# Side-chain substitutions in a minibinder against a bacterial abortive phage infection protein

Target sequence: MILKHKQCLELYNSDYMIKEKLKNNTLFKIEKGLYSTIKNYSYLEVILTKYPQAILTMDSAFYYHALTDVIPEKYHLITSKDAYKIQDKNIKQYFIKDDYLNYGKETKVIHGINMNIYSKERLLIELIRYKNKLPFDYYKEIIDSYRKIIHELNLEKIEEYAYTLPKSQMVMNTIQMEVF

Starting binder sequence: MTREQKFRRAAFAVVRVGQAVKRSAPGPLTRDDLRQLLDFWKETSAPFTRREQERLYAMMMRVAYR

Co-folded model of the target and the binder:
Amino acid sequence: MILKHKQCLELYNSDYMIKEKLKNNTLFKIEKGLYSTIKNYSYLEVILTKYPQAILTMDSAFYYHALTDVIPEKYHLITSKDAYKIQDKNIKQYFIKDDYLNYGKETKVIHGINMNIYSKERLLIELIRYKNKLPFDYYKEIIDSYRKIIHELNLEKIEEYAYTLPKSQMVMNTIQMEVF
Amino acid sequence: MTREQKFRRAAFAVVRVGQAVKRSAPGPLTRDDLRQLLDFWKETSAPFTRREQERLYAMMMRVAYR
Repeated sequence: MILKHKQCLELYNSDYMIKEKLKNNTLFKIEKGLYSTIKNYSYLEVILTKYPQAILTMDSAFYYHALTDVIPEKYHLITSKDAYKIQDKNIKQYFIKDDYLNYGKETKVIHGINMNIYSKERLLIELIRYKNKLPFDYYKEIIDSYRKIIHELNLEKIEEYAYTLPKSQMVMNTIQMEVF
Repeated sequence: MTREQKFRRAAFAVVRVGQAVKRSAPGPLTRDDLRQLLDFWKETSAPFTRREQERLYAMMMRVAYR
């Protein structure tokens, strides 16, 4: 369990007791103001604690949805354009207007943790919107994965997202040419 | 609506029918399944060119047989 300092005070009643838990290895300091009750904590749980409104997207979401075997070197998170920049070398942050942020947001259990992640339907639009920023073979591999599973997807949601999100004409054309 | 927009809507429509038929028939498609696909495709593709009609047919059938 990941705890902010306030939660530690509520649990252990004092800074003295927090220090005692640290000394006897029943509490572990991750960084200033952030603690774990277990030594081998998941970094996903740290992300969930620090950025509860962030959503797993792009390389992370492609991997966790099994659309690619490529393990991402960073956690790919999307937040509102109004959110603070995340200062973490292990995170690649994307920004979008708040009005667009939550379309296709779902929850998935990843390594025992309930994480916010974009659905496969929303991710198809994100893949296409970022086509020019991705290596060609990587993009094509993920498109090929979508071609194999398109019969399982919610096409009404795909059409809704493709119409509503930026670059609608290009996204609609790309779906019909490369995925259908 | 532009002609391009009409075609995109038709593409989604025939692919949705292909998906629905595939889901309802977990085994090989029957003659009735094929008739349903063809009837929908003929109605939906009618206002388009021969080449466009063939593209819509191919999209529908790829999804129905995947």

The target is a bacterial abortive phage infection protein, possibly a single domain of it. The site is largely helical and runs from Arg147 to Phe180, mixing hydrophobic, polar and charged side chains. The binder has three helices, and its residues are numbered 1 to 66. Binding has not been measured; every structure and outcome here is a computed prediction.

## Glu4→Gln and Arg31→Asp

In this variant, the predicted interaction with the target is strengthened. The starting design cannot be placed reliably, so there are no earlier contacts to compare. Gln4, in binder helix 1, only grazes target Asn173, and Asp31, in helix 2, makes no lasting contact. These contacts do not explain the gain. Both substitutions are carried forward.

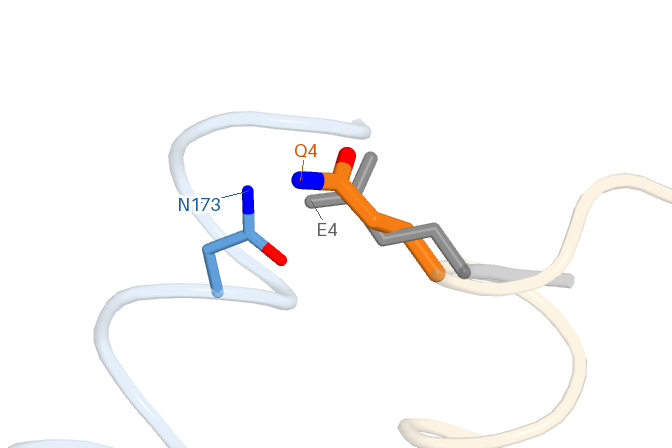
Glu4→Gln beside target Asn173, with the old side chain in gray, the new one in orange and the target residue in blue. Only one of the repeated predictions is pictured each time, with dashes for its possible hydrogen bonds; the text counts only contacts that most of the models share.

## Val15→Ala and Met59→Ile

The binding prediction for this pair is a gain. Binder Val15 lies against target Leu155 and Phe180, and Met59, in helix 3, against Gln176 and Phe180. Their replacements touch only Phe180.

Elsewhere, binder Val63 reaches Phe180, Arg66 forms hydrogen bonds to the backbone of Val179 and Phe180, and Arg62 moves away from the like-charged target Arg147. Binder Ala11 and Arg23 lose contacts. Shorter side chains may let the binder settle differently around Phe180, although this comparison cannot divide the credit. Both are kept.

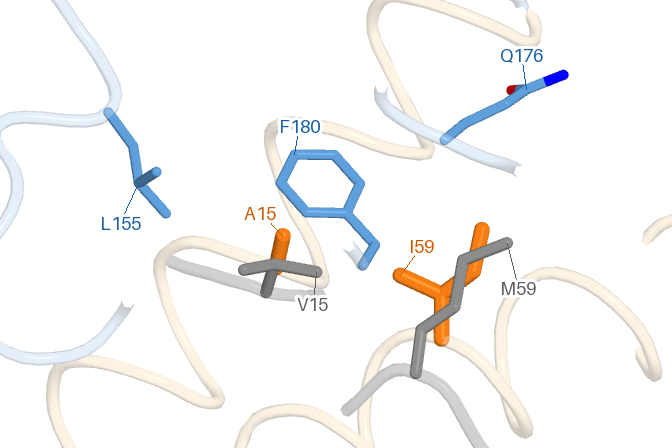
Val15→Ala and Met59→Ile with target Leu155, Gln176 and Phe180.

## Arg9→Pro and Arg66→Phe

Think of this pair as a downgrade to predicted binding. Binder Arg9 forms a salt bridge with target Glu159 and rests on Tyr163, whereas proline merely brushes Glu159 and may distort helix 1. At the binder's end, Phe66 gives up the backbone hydrogen bonds for a faint contact with target His151. Either change could be responsible, and neither is kept.

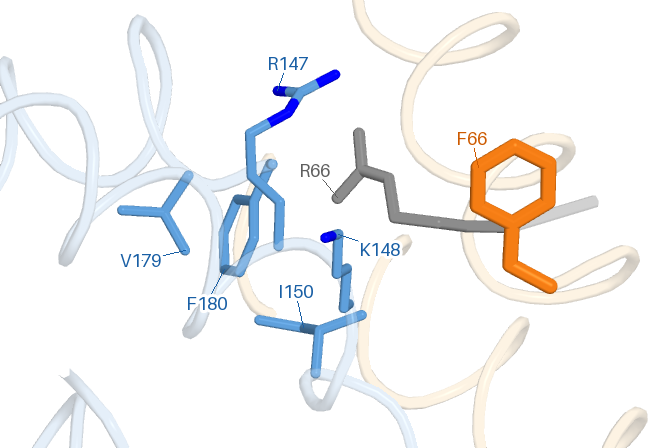
Arg66→Phe with target Arg147, Ile150, Val179 and Phe180.

## Ile59→Met

With methionine restored, the modelled interaction is preserved. Met59 touches target Gln176 as well as Phe180, to no evident advantage. Either hydrophobic side chain seems adequate, which suggests that Ala15 mattered more in the earlier pair. Ile59 stays.

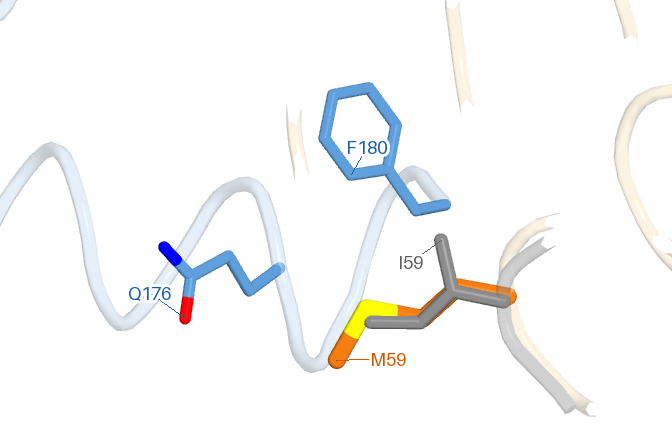
Ile59→Met with target Gln176 and Phe180.

## Phe12→Ile and Arg66→Met

The prediction here is a large loss of binding, with no dependable placement of the binder. In the best design so far, binder Phe12 nestles among target Ile158, Glu159, Met172, Ile175 and Phe180. Isoleucine probably fills this mostly hydrophobic pocket less well, while methionine cannot reproduce the hydrogen bonds of Arg66. Both are discarded.

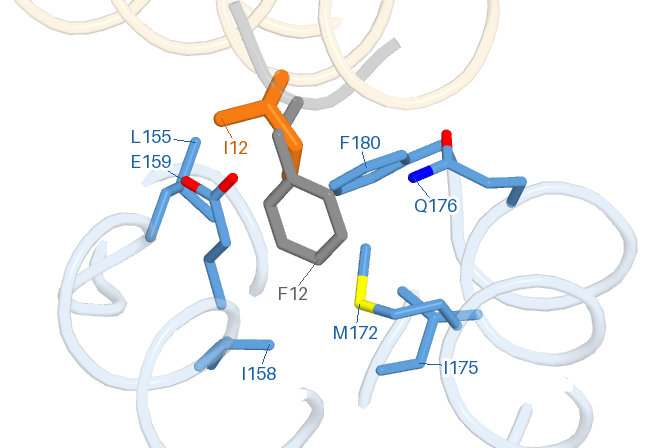
Phe12→Ile among target Leu155, Ile158, Met172, Ile175 and Phe180.

## Arg16→Asp and Ile59→Tyr

These substitutions amount to a severe downgrade in expected binding, and the bound arrangement becomes uncertain. Binder Arg16 lies along target Leu155 and Glu156 and pairs with Glu159. Aspartate would face those acids with a like charge, and tyrosine at position 59 may crowd target Phe180. Neither is retained.

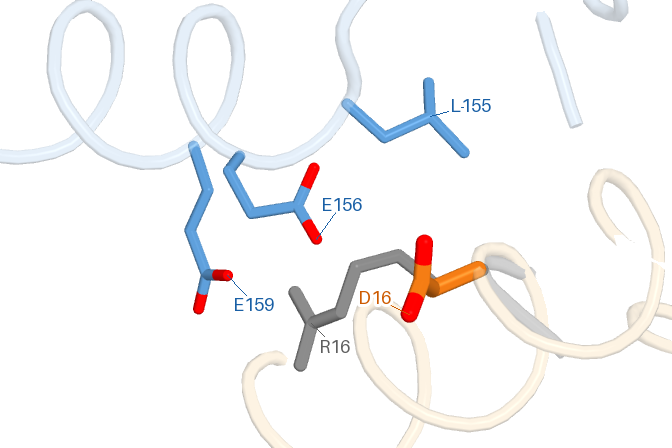
Arg16→Asp, laid onto the earlier design's pose, with target Leu155, Glu156 and Glu159.

## Arg8→Asp

In the Arg8→Asp variant, the predicted interaction is greatly strengthened. Binder Arg8 touches target Gln169 and Met172 and hydrogen-bonds to Asn173. Aspartate keeps the Met172 contact but bonds to Gln176 instead.

Helix 1 also gains packing elsewhere: Gln4 meets target Gln169, Gln5 meets Tyr163, and Phe12 meets Leu155. The shorter side chain plausibly lets the helix seat more snugly. This variant becomes the best design so far.

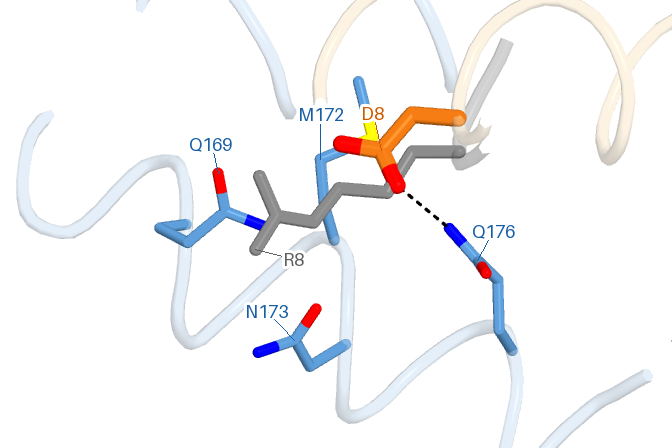
Arg8→Asp with target Gln169, Met172, Asn173 and Gln176.

## Val17→Lys and Ser24→Lys

The computed result for the two lysines is a large loss of binding. Neither position holds a contact with the target before or after, yet the packing just acquired by binder Gln4, Gln5 and Phe12 disappears. Instead, binder Phe7, Asp8 and Arg9 meet target Gln176, Asn173 and Tyr163, respectively. The effect appears indirect, and the pair is dropped.

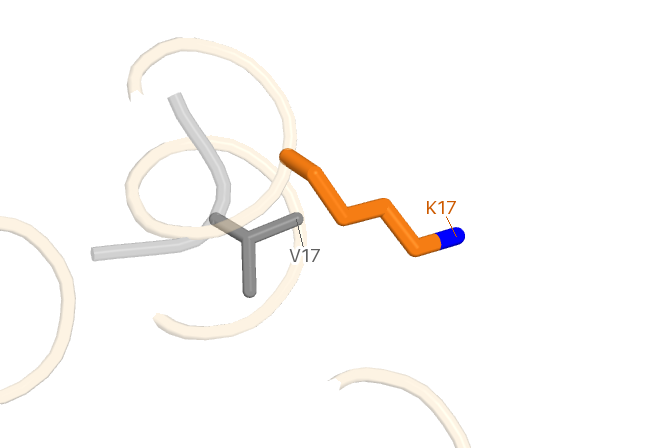
Val17→Lys, with no target residue near enough to draw.

## Arg9→Val and Ala15→Tyr

Regard this pair as a major downgrade to modelled binding, leaving no well-defined complex. Binder Ala15 sits against target Phe180, where tyrosine probably lacks room. Arg9 by now only skims target Glu159, but valine is a poorer helix former and could also contribute. Both are rejected.

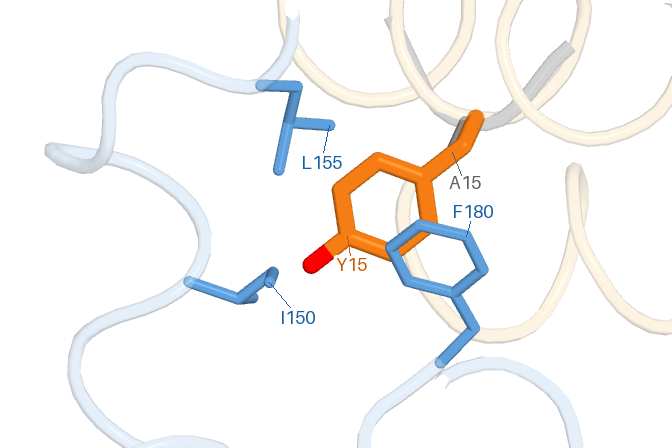
Ala15→Tyr, laid onto the earlier design's pose, with target Ile150, Leu155 and Phe180.

## Gln4→Glu and Ile59→Met

In this variant, the predicted interaction is essentially preserved. Glu4 keeps the packing against target Gln169 and adds a hydrogen bond to it, while Met59 again reaches Gln176 alongside Phe180. Extra contacts need not improve a design, and Gln4 and Ile59 remain.

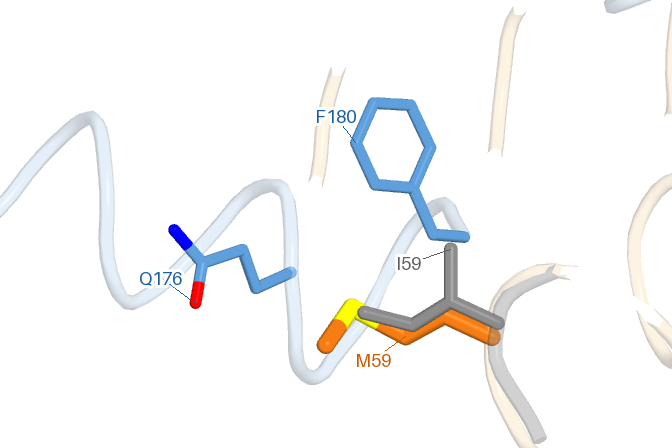
Ile59→Met beside target Gln176 and Phe180.

## Arg9→Glu and Arg16→Pro

The binding prediction is a heavy loss, and the binder has no reliable position. Proline removes the salt bridges from Arg16 to target Glu156 and Glu159 and is likely to disrupt helix 1. Glu9 may also be repelled by Glu159. Neither is carried forward.

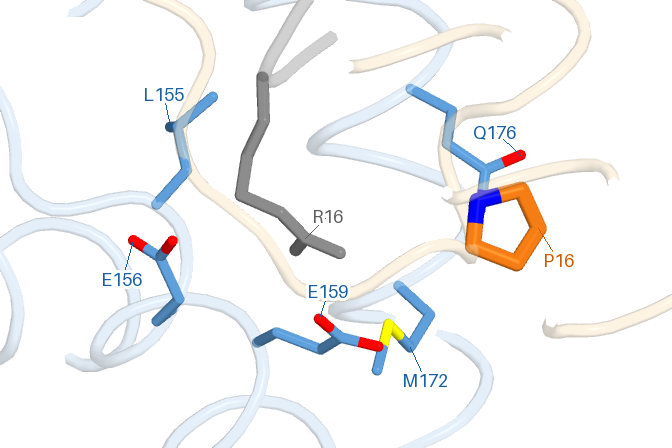
Arg16→Pro, laid onto the earlier design's pose, with target Leu155, Glu156 and Glu159.

## Val17→Lys

Think of Val17→Lys alone as a large downgrade to predicted binding. Neither side chain engages the target, but binder Gln4, Gln5 and Phe12 again lose their respective contacts with Gln169, Tyr163 and Leu155. The damage therefore does not require Lys24. Valine may support the binder's own hydrophobic packing and so position helix 1. Val17 stays.

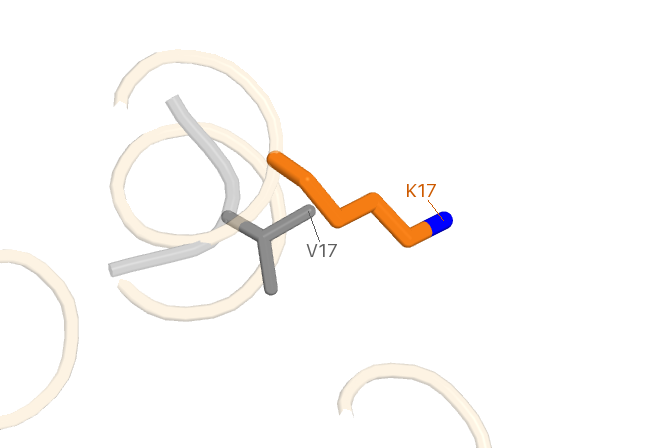
Val17→Lys, with no target residue within drawing distance.

## Arg9→Asn and Phe12→Asn

With two asparagines, the modelled interaction is greatly weakened, and no trustworthy complex emerges. A small polar amide is probably a poor replacement for the Phe12 ring in the target's hydrophobic pocket, although the loss of binder Arg9 may share the blame. Both are set aside.

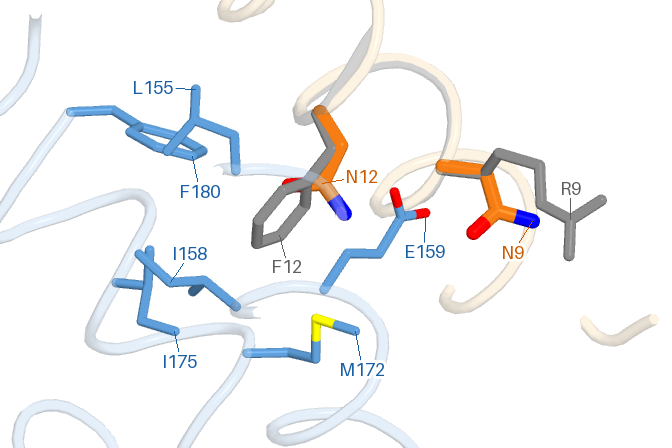
Phe12→Asn and Arg9→Asn, laid onto the earlier design's pose, with target Leu155, Ile158, Glu159, Met172, Ile175 and Phe180.

## Gln4→Glu and Arg9→His

The prediction for this pair is a large loss of binding. His9 settles against target Tyr163 and Met172, but Glu4 scarcely reaches Gln169. Binder Gln5 loses its packing with Tyr163, as does Arg66 with Arg147. Because Glu4 was tolerated alongside Met59, histidine is the likelier cause. Neither is kept.

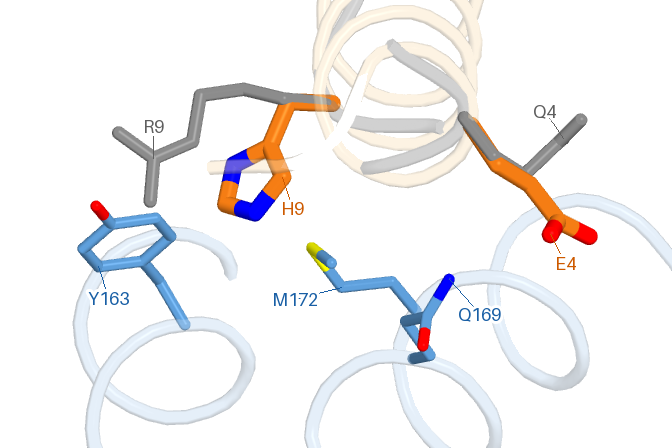
Arg9→His and Gln4→Glu, with the old binder laid onto the new pose, near target Tyr163, Gln169 and Met172.

## Phe7→Tyr and Ala58→Gly

These changes are a steep downgrade to expected binding, and the binder's placement is unresolved. Contacts offer little explanation, since Phe7 only grazes target Gln176 and Ala58 has no regular partner on the target. Glycine may loosen helix 3, or the added hydroxyl may fit poorly. Both are discarded.

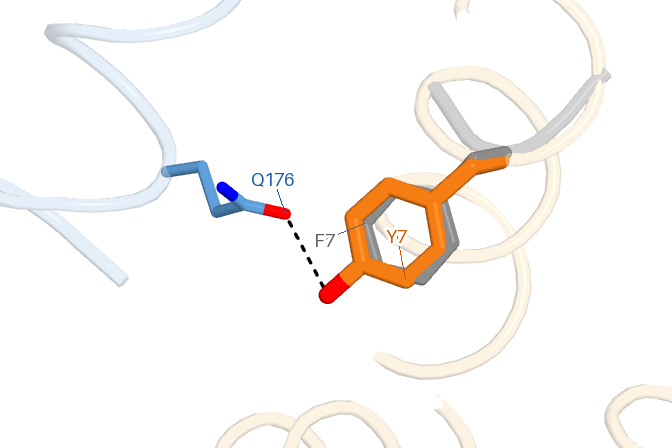
Phe7→Tyr near target Gln176.

## Arg62→Ala and Arg66→Ile

Without these arginines, the predicted interaction is much weakened. Both hydrogen-bond to the target backbone at Phe180, and Arg66 also does so at Val179. Ala62 hardly reaches Phe180, and Ile66 rests on Ile150 instead. Binder Phe12, Lys22 and Val63 lose packing too. Nonpolar side chains apparently cannot replace these hydrogen-bond donors, so the arginines stay.

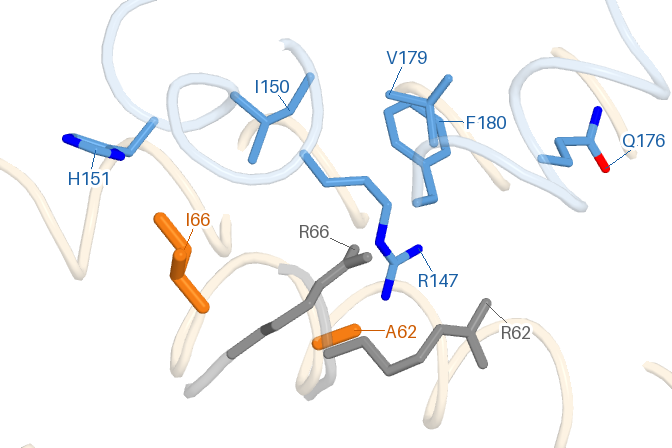
Arg66→Ile and Arg62→Ala with target Arg147, Ile150, Val179 and Phe180.

## Arg9→Lys

The computed result for Arg9→Lys is a large loss of binding, despite the conserved charge. Lysine loses even the faint contact with target Glu159. The binder shifts, separating Gln4 from target Gln169, Phe12 from Leu155, and Lys22 from His151. The contacts of Arg9 do not explain this sensitivity, but its removal may have contributed in every earlier pair that replaced it. Arg9 is retained.

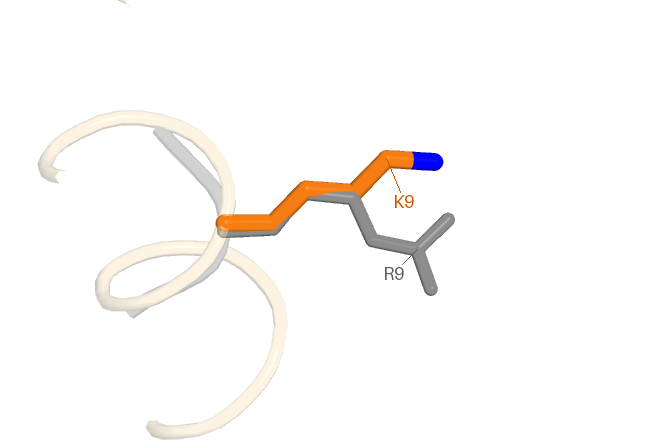
Arg9→Lys, with the old binder laid onto the new pose and no target residue near enough to draw.

## The resulting design

The best design overall is the Arg8→Asp variant, which also carries Glu4→Gln, Val15→Ala, Arg31→Asp and Met59→Ile. Its interface is modelled with confidence, and its predicted binding is far better than that of the starting design.

Final binder sequence: MTRQQKFDRAAFAVARVGQAVKRSAPGPLTDDDLRQLLDFWKETSAPFTRREQERLYAIMMRVAYR

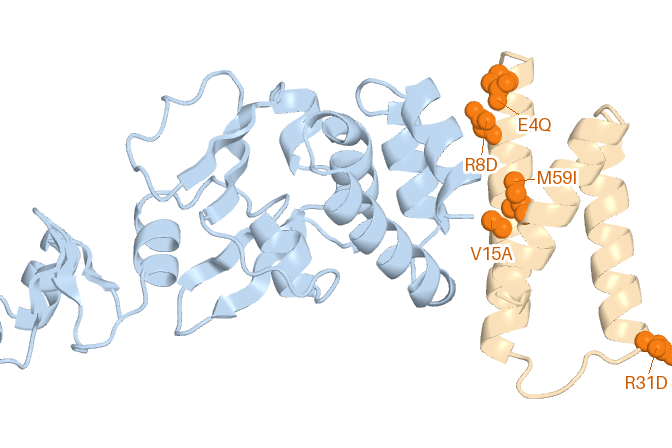
The final complex, with the target in pale blue, the binder in pale orange and the substituted side chains as orange spheres.

## What this target wants from a binder

The predictions favor a hydrophobic center: an aromatic ring at binder position 12 among target Leu155, Ile158, Met172, Ile175 and Phe180, with a small residue at 15, isoleucine or methionine at 59, and Val63 gathered around Phe180. At the edges, they favor aspartate at 8 to bond with target Gln176, arginine at 16 to pair with Glu156 and Glu159, and arginines at 62 and 66 to hold the backbone at the target's end. Binder Gln19 and Arg23 add backbone hydrogen bonds around target Ile150 to Leu153.

Single substitutions argue for keeping Arg9 and Val17 rather than lysine, although neither makes much contact. Paired substitutions, whose causes are less certain, argue against shrinking position 12, enlarging 15, placing an acid at 16, removing the hydrogen-bond donors at 62 and 66, or introducing proline or glycine into the helices.